Target: RlpA-like protein double-psi beta-barrel domain-containing protein, from Microthrixaceae.

Target sequence: MPTRLNLRRLLGGAAALLLAATGCVSAPRSSTTHYQSGAASYYHVGGGTVAFPRVRTSNGCAHRTAAPGTVLQLRRGNRSTTCVVNDRGPFIRGRIVDLQAHQFRQLGPLSAGVLRGVEVRY

Starting minibinder: VSKIKKDLKKRLKKAGIKNVDLSKFSKEELIALLAKVSQAFGQGPEPYEAELEKAVKSPNFRKNFRKFKKLDEKGQKKAIKKILKEKNQ

A model of the two together, with the target as the first chain:
């Protein structure tokens, strides 16, 4: 599942301007960059039973639609982190990603319970 | 145990669920309810992070909580109210 890393740098939001050099190269168009803005919550449950247990990672997260194994680029203000999709959800409106506590802490305090203003790119 | 009951009552009250009786819940059941309330109402896990991490190692907890997480906002609130009602019947 390493294909996301190289394309993500080329296809991020600002990378739309940076793609002038890569033009109509066939591979980049089939690997679209997605952007979401919304809230992040956390599981309380690290590891355990997930929708895609074959995605072996300690850095797993839940996302409604990204393919299993997709690396999500997460940002909130000046803070950033990543996670690897191994589960589906969250299903509460406005929440775009469910994180483990260690991932969530990199974006804001656990005491908030839900962090708003989270950007997801993948 | 008595501290988690007080904290849960406060969390439920903030969510509009008042006059709850938690006297019949075991510690394990209180931790499971805490996880559901925290998830449904966007509340933090502090100071029960260690208890929650221990609870997630239980297959019954994982199965039950996974089913709960598949529910939308309305479904999660309804499931919490049902748990409270059934325990006090």
């Amino acid at each position: 599942m390493p294909t996301r890393l190289n394309l993500r740098r080329l296809l991020g939001g600002a990378a739309a301007l940076l793609l002038a050099a890569t033009g109509c190269v066939s591979a980049p168009r089939s690997s679209t960059t997605h952007y979401q803005s919304g809230a992040a919550s956390y599981y309380h449950v690290g590891g355990g039973t997930v929708a895609f247990p074959r995605v072996r990672t300690s850095n797993g997260c839940a996302h409604r639609t990204a393919a299993p194994g997709t690396v999500l680029q997460l940002r909130r203000g000046n803070r950033s982190t990543t996670c690897v999709v191994n589960d589906r959800g969250p299903f509460i409106r406005g929440r775009i990603v469910d994180l483990q506590a260690h991932q969530f802490r990199q974006l804001g305090p656990l005491s908030a319970g839900v962090l708003r203003g989270v950007e997801v790119r993948y | 145990v008595s501290k988690i009951k007080k904290d849960l009552k406060k969390r439920l009250k903030k969510a509009g669920i008042k006059n709850v009786d938690l006297s019949k819940f075991s510690k394990e059941e209180l931790i499971a309810l805490l996880a559901k309330v925290s998830q449904a109402f966007g509340q933090g896990p502090e100071p029960y992070e260690a208890e929650l991490e221990k609870a997630v190692k239980s297959p019954n907890f994982r199965k039950n909580f996974r089913k709960f997480k598949k529910l939308d906002e309305k479904g999660q609130k309804k499931a919490i109210k049902k748990i409270l009602k059934e325990k006090n019947q």

All structures, and all calls of stronger, weaker or unchanged binding, are computed rather than measured.

## Trial 1: L52G

With L52G, predicted binding is weaker than for the starting design, which remains the running best. L52, in binder helix 3, rests against target H44, and the glycine variant cannot be placed reliably on the target. Glycine removes the packing side chain and may also loosen the helix.

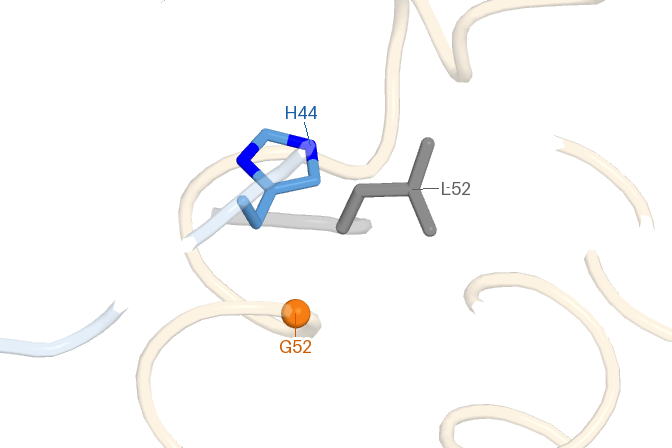
L52G beside target H44, with the old side chain in gray, the new residue in orange and the target in blue. Only one of the repeated predictions is pictured each time, with dashes for its possible hydrogen bonds; the text follows the consensus of the predictions, so the two can differ.

## Trial 2: A40L/F65R/K69H

A40L/F65R/K69H scores above the starting design and becomes the running best. In binder helix 2, A40 only grazes the target, whereas L40 makes a backbone hydrogen bond to target R95. In helix 4, F65R trades packing against target V45 for Y43, and adds a salt bridge to target D87 and hydrogen bonds to the backbone of H44 and T49. Binder H69 keeps the lysine's contact with target Y43, reaches G89, and hydrogen-bonds to D98 and the R88 backbone. Pairing these polar groups probably helps, though no substitution can be credited alone.

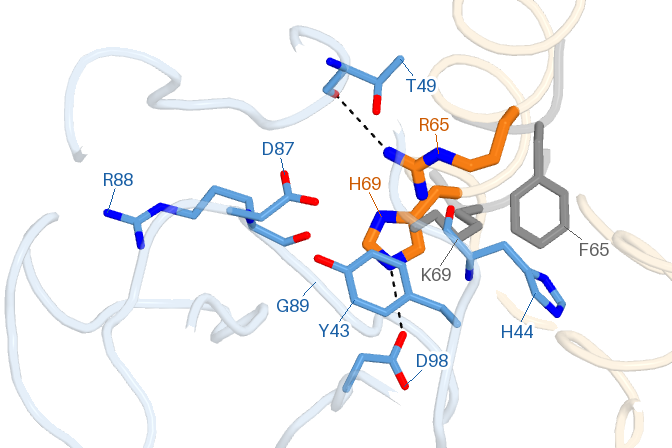
K69H and F65R among target Y43, H44, T49, D87, R88, G89 and D98.

## Trial 3: D72L

D72L greatly reduces predicted binding. Binder D72 lies in a loop, just brushing target F91, and leucine leaves no dependable model of the complex. So faint a contact does not explain the loss; aspartate may instead support the loop's shape.

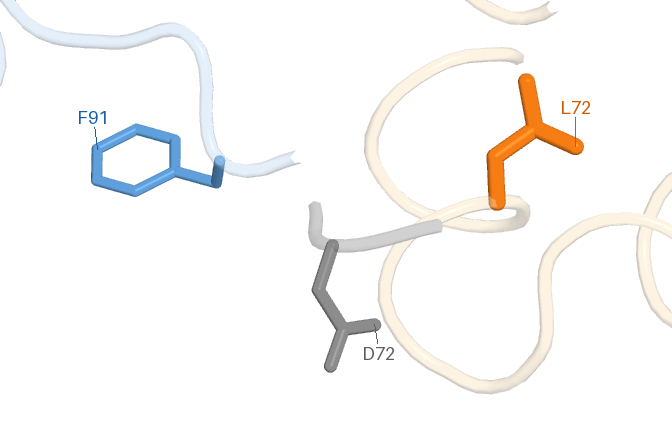
D72L near target F91, with the variant laid onto the earlier design's pose.

## Trial 4: Q43Y

Q43Y scores below the running best. The binder's loop glutamine makes a backbone hydrogen bond to target Y42, while the tyrosine only skims target G113. Binder R65 also loses its packing against target Y43, and binder H69 its bond to target R88, suggesting that the ring shifts how the binder sits.

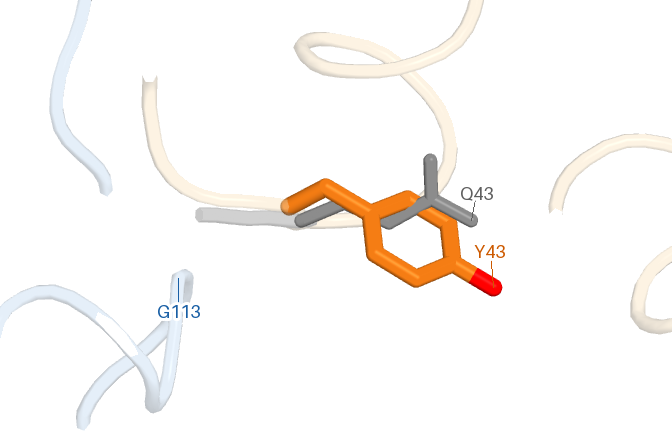
Q43Y with target G113.

## Trial 5: A35H/G44I/Q76I

Predicted binding is far weaker with A35H/G44I/Q76I. Beforehand, binder A35 in helix 2 has no stable contact, loop residue G44 lightly meets target Y42, L110, S111 and G113, and binder Q76 in helix 5 grazes target I92. The variant has no reliable placement. Isoleucine could crowd the glycine's site, but this trial cannot separate the three effects.

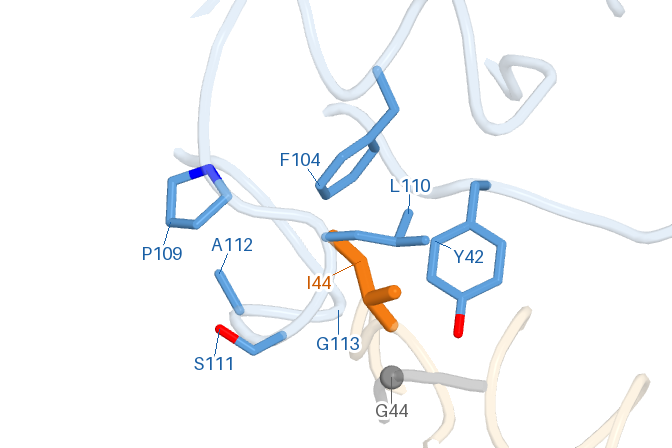
G44I laid onto the earlier design's pose, near target residues including Y42, L110, S111 and G113.

## Trial 6: A35F/L40N/K70A

A35F/L40N/K70A leaves predicted binding essentially unchanged and is not carried forward. Binder F35 gains packing against target H44, while binder R65 loses it against target Y43. In helix 4, A70 brushes target F91 as the lysine does. Binder N40 keeps the bond to target R95, consistent with a backbone interaction that does not require leucine.

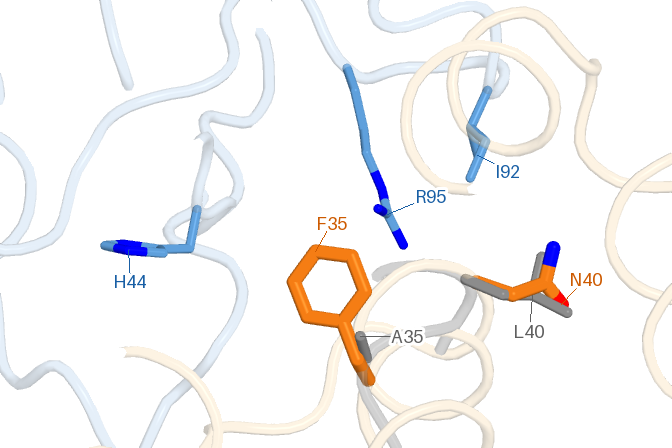
L40N and A35F with target H44, I92 and R95.

## Trial 7: F41Q/G44M/L52T

F41Q/G44M/L52T scores far below the running best. Binder F41, in helix 2, has only marginal contact with target R95, G44 lies near target Y42 and L110, and binder L52 leans on target H44. No trustworthy complex emerges after the change. Filling the glycine's space or losing the leucine could each contribute, in line with trials 5 and 1.

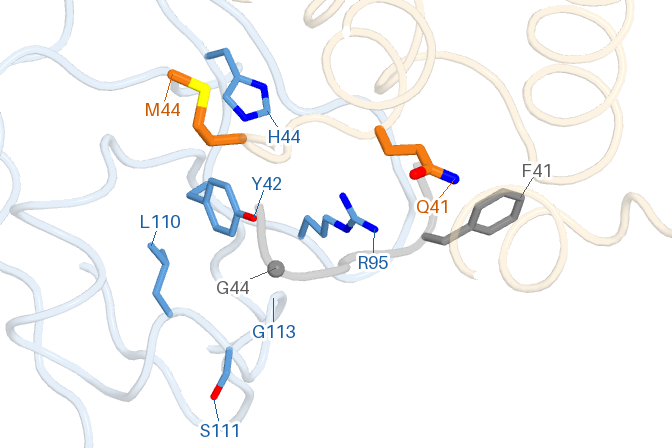
G44M and F41Q laid onto the earlier design's pose, with target Y42, H44, R95, L110, S111 and G113.

## Trial 8: Q76I

On its own, Q76I makes predicted binding much weaker. The glutamine's light contact with target I92 gives way to an uncertain binding mode, so a hydrophobic neighbor need not call for a hydrophobic partner. This substitution could account for trial 5, leaving the effects of A35H and G44I unresolved.

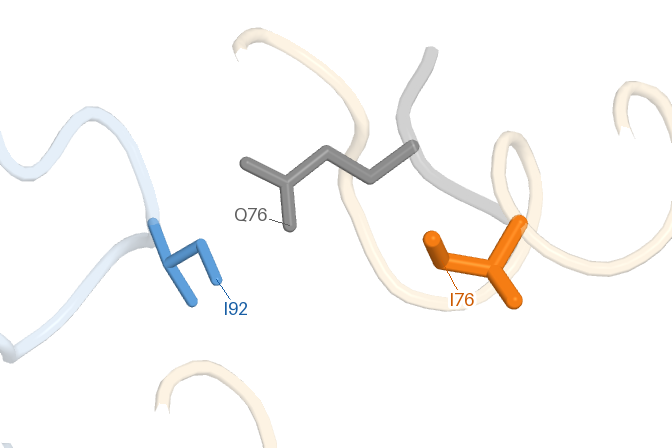
Q76I beside target I92, with the variant laid onto the earlier design's pose.

## Trial 9: E53Q

E53Q improves predicted binding and joins the running best. The glutamate in binder helix 3 has no persistent contact, whereas glutamine lightly meets target H44 and A101. Binder Q39 gains a hydrogen bond to target D98, although binder V56 and R65 lose packing against target G46 and Y43, respectively. Removing the charge may let the binder settle more favorably.

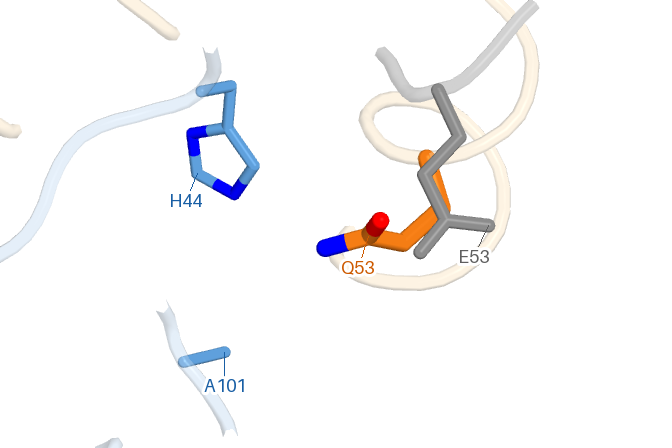
E53Q with target H44 and A101.

## Trial 10: F61L

Predicted binding is reduced by F61L. Neither side chain at this helix 4 position holds a steady target contact, and binder Q53 actually gains packing against target H44. The contacts do not explain the decline.

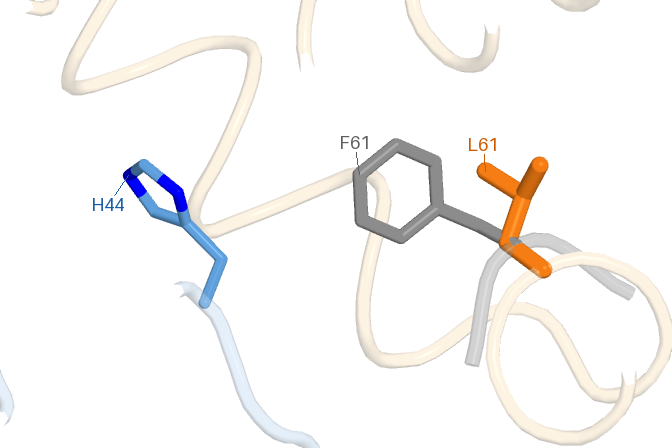
F61L with target H44.

## Trial 11: Q76W

Q76W scores far below the running best. Binder Q76 now sits against target I92, and the tryptophan variant cannot be positioned with confidence. Together with Q76I, this suggests that the site favors a flexible polar side chain over a branched or bulky hydrophobic one.

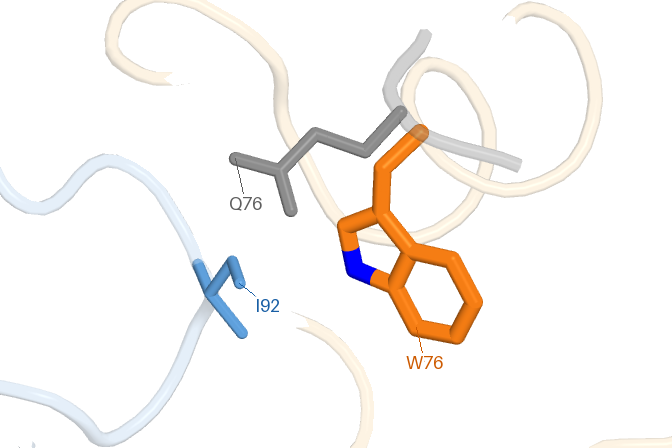
Q76W with target I92.

## Trial 12: Q43T/E46N/K70M

With Q43T/E46N/K70M, predicted binding is sharply reduced. In the binder loop, T43 grazes target G113 as glutamine does, but N46 gives up the glutamate's contact with target S111. Binder M70 packs against target R88 and F91, where lysine only brushes F91. Three other binder contacts disappear: Q39 with target D98, P45 with target Y42, and E49 with target H44. These losses appear to outweigh the new packing.

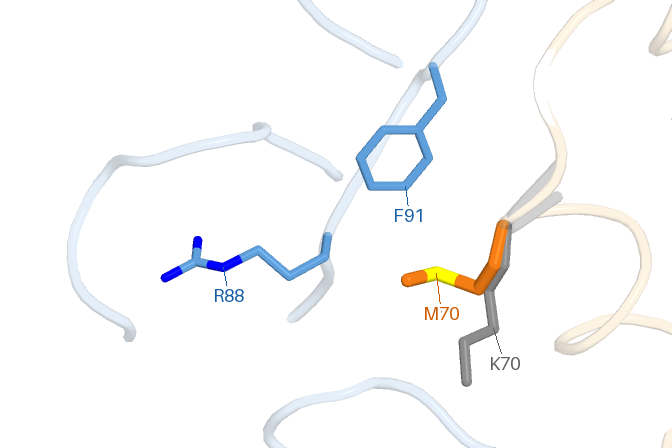
K70M with target R88 and F91.

## Trial 13: P45A

Predicted binding is stronger with P45A, which is carried forward. The loop proline packs against target Y42, whereas alanine makes a backbone hydrogen bond to it, plausibly through the amide hydrogen that proline lacks. Binder E49 shifts its packing from target H44 to L110, and binder R65 gains contact with target Y43 and V45.

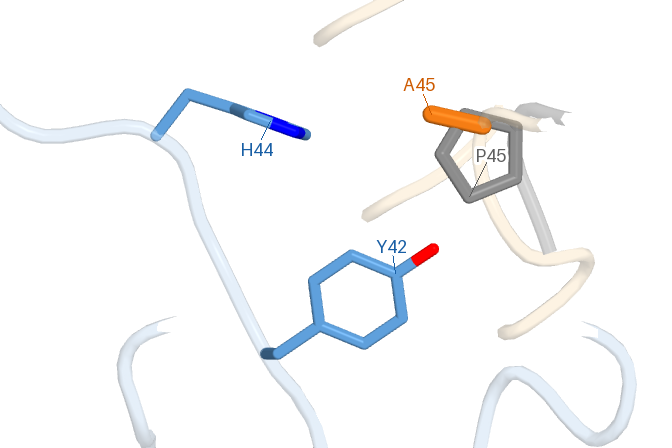
P45A with target Y42 and H44.

## Trial 14: F61Y/D72P/Q76Y

F61Y/D72P/Q76Y greatly weakens predicted binding. Where binder F61 only skims target H44, tyrosine packs against it and hydrogen-bonds to its backbone. However, binder positions 72 and 76 lose their packing against target F91 and I92, and binder H69 loses its bond to target D98. Earlier single substitutions make positions 72 and 76 likely suspects, though F61Y is untested alone.

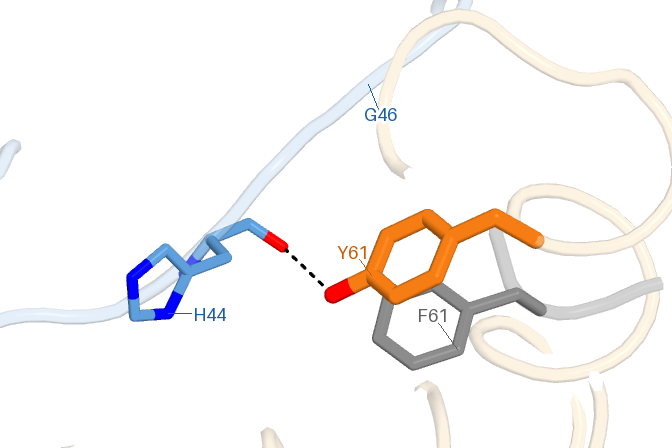
F61Y with target H44 and G46.

## Trial 15: F41W

F41W scores about level with the running best and is not kept. Both rings make only glancing contact with target R95, so the larger one seems to add little. Binder R62 picks up target G47 without evident benefit.

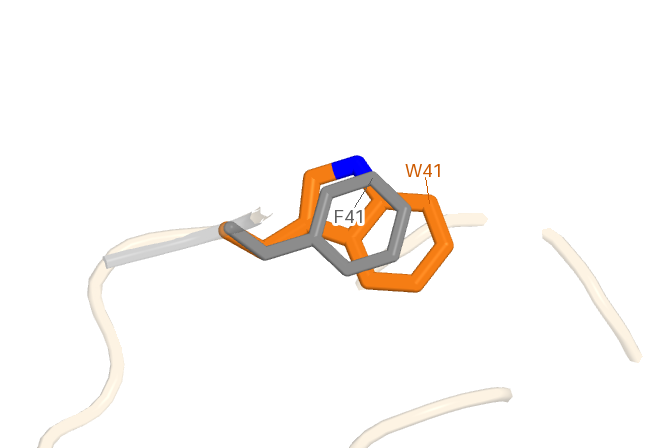
F41W, with no target residue close enough to be drawn.

## Trial 16: V56E

V56E leaves predicted binding far weaker. The valine in binder helix 3 nestles against target H44, V45 and G46, while glutamate holds no stable contact. Binder E49 also loses its hydrogen bonds to target Y42 and H44. A charge probably suits this close-packed patch poorly and displaces neighboring contacts.

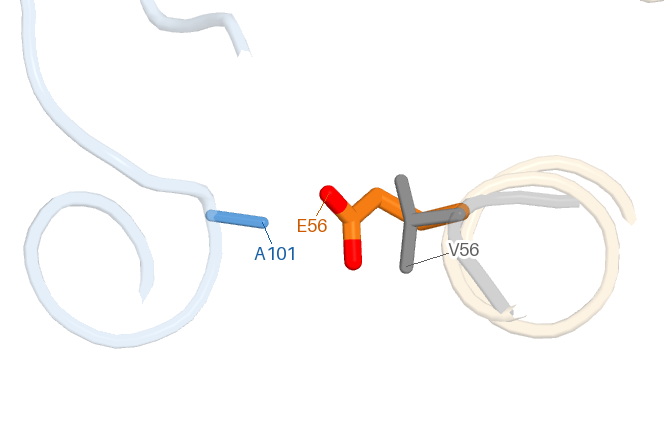
V56E near target A101, with the old binder laid onto the new pose.

## Final design

The overall best carries A40L/P45A/E53Q/F65R/K69H. It scores far above the starting design, and its interface is predicted with confidence.

Final sequence: VSKIKKDLKKRLKKAGIKNVDLSKFSKEELIALLAKVSQLFGQGAEPYEAELQKAVKSPNFRKNRRKFHKLDEKGQKKAIKKILKEKNQ

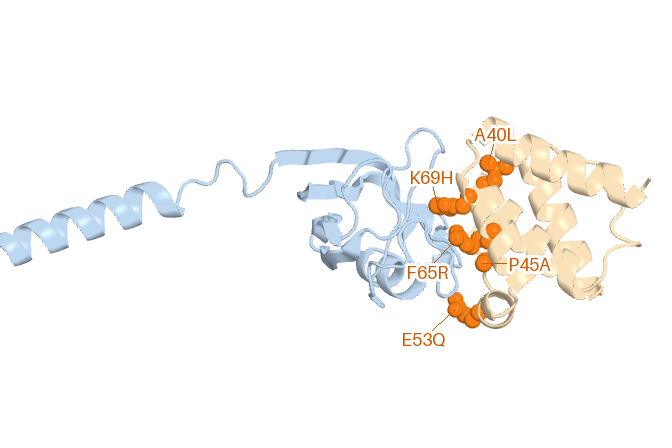
The final complex, with the target pale blue, the binder pale orange and side chains that differ from the start as orange spheres.

## What the target wants

The predictions favor aliphatic packing beside well-paired polar groups. Along target Y42 to G46, they favor leucine at binder position 52 and valine at 56, with hydrogen bonds from binder E49 and the A45 backbone. Neutral glutamine is preferred to glutamate at 53.

In binder helix 4, the modelled interface uses side chains that both pack and hydrogen-bond: R65 and R66 reach the backbone of target T49, and H69 links target Y43, R88 and D98. Binder Q39 also bonds to target D98, while the backbones of positions 39 and 40 engage target R95. Next to target F91 and I92, the polar binder residues D72 and Q76 fare better than every replacement tried.

The predictions argue against glycine at binder position 52, glutamate at 56, tyrosine at 43, leucine at 61, and hydrophobic replacements at 72 or 76. Keeping binder G44 is prudent, although it is only tested in combinations. New packing is a poor trade when established contacts are lost along with it.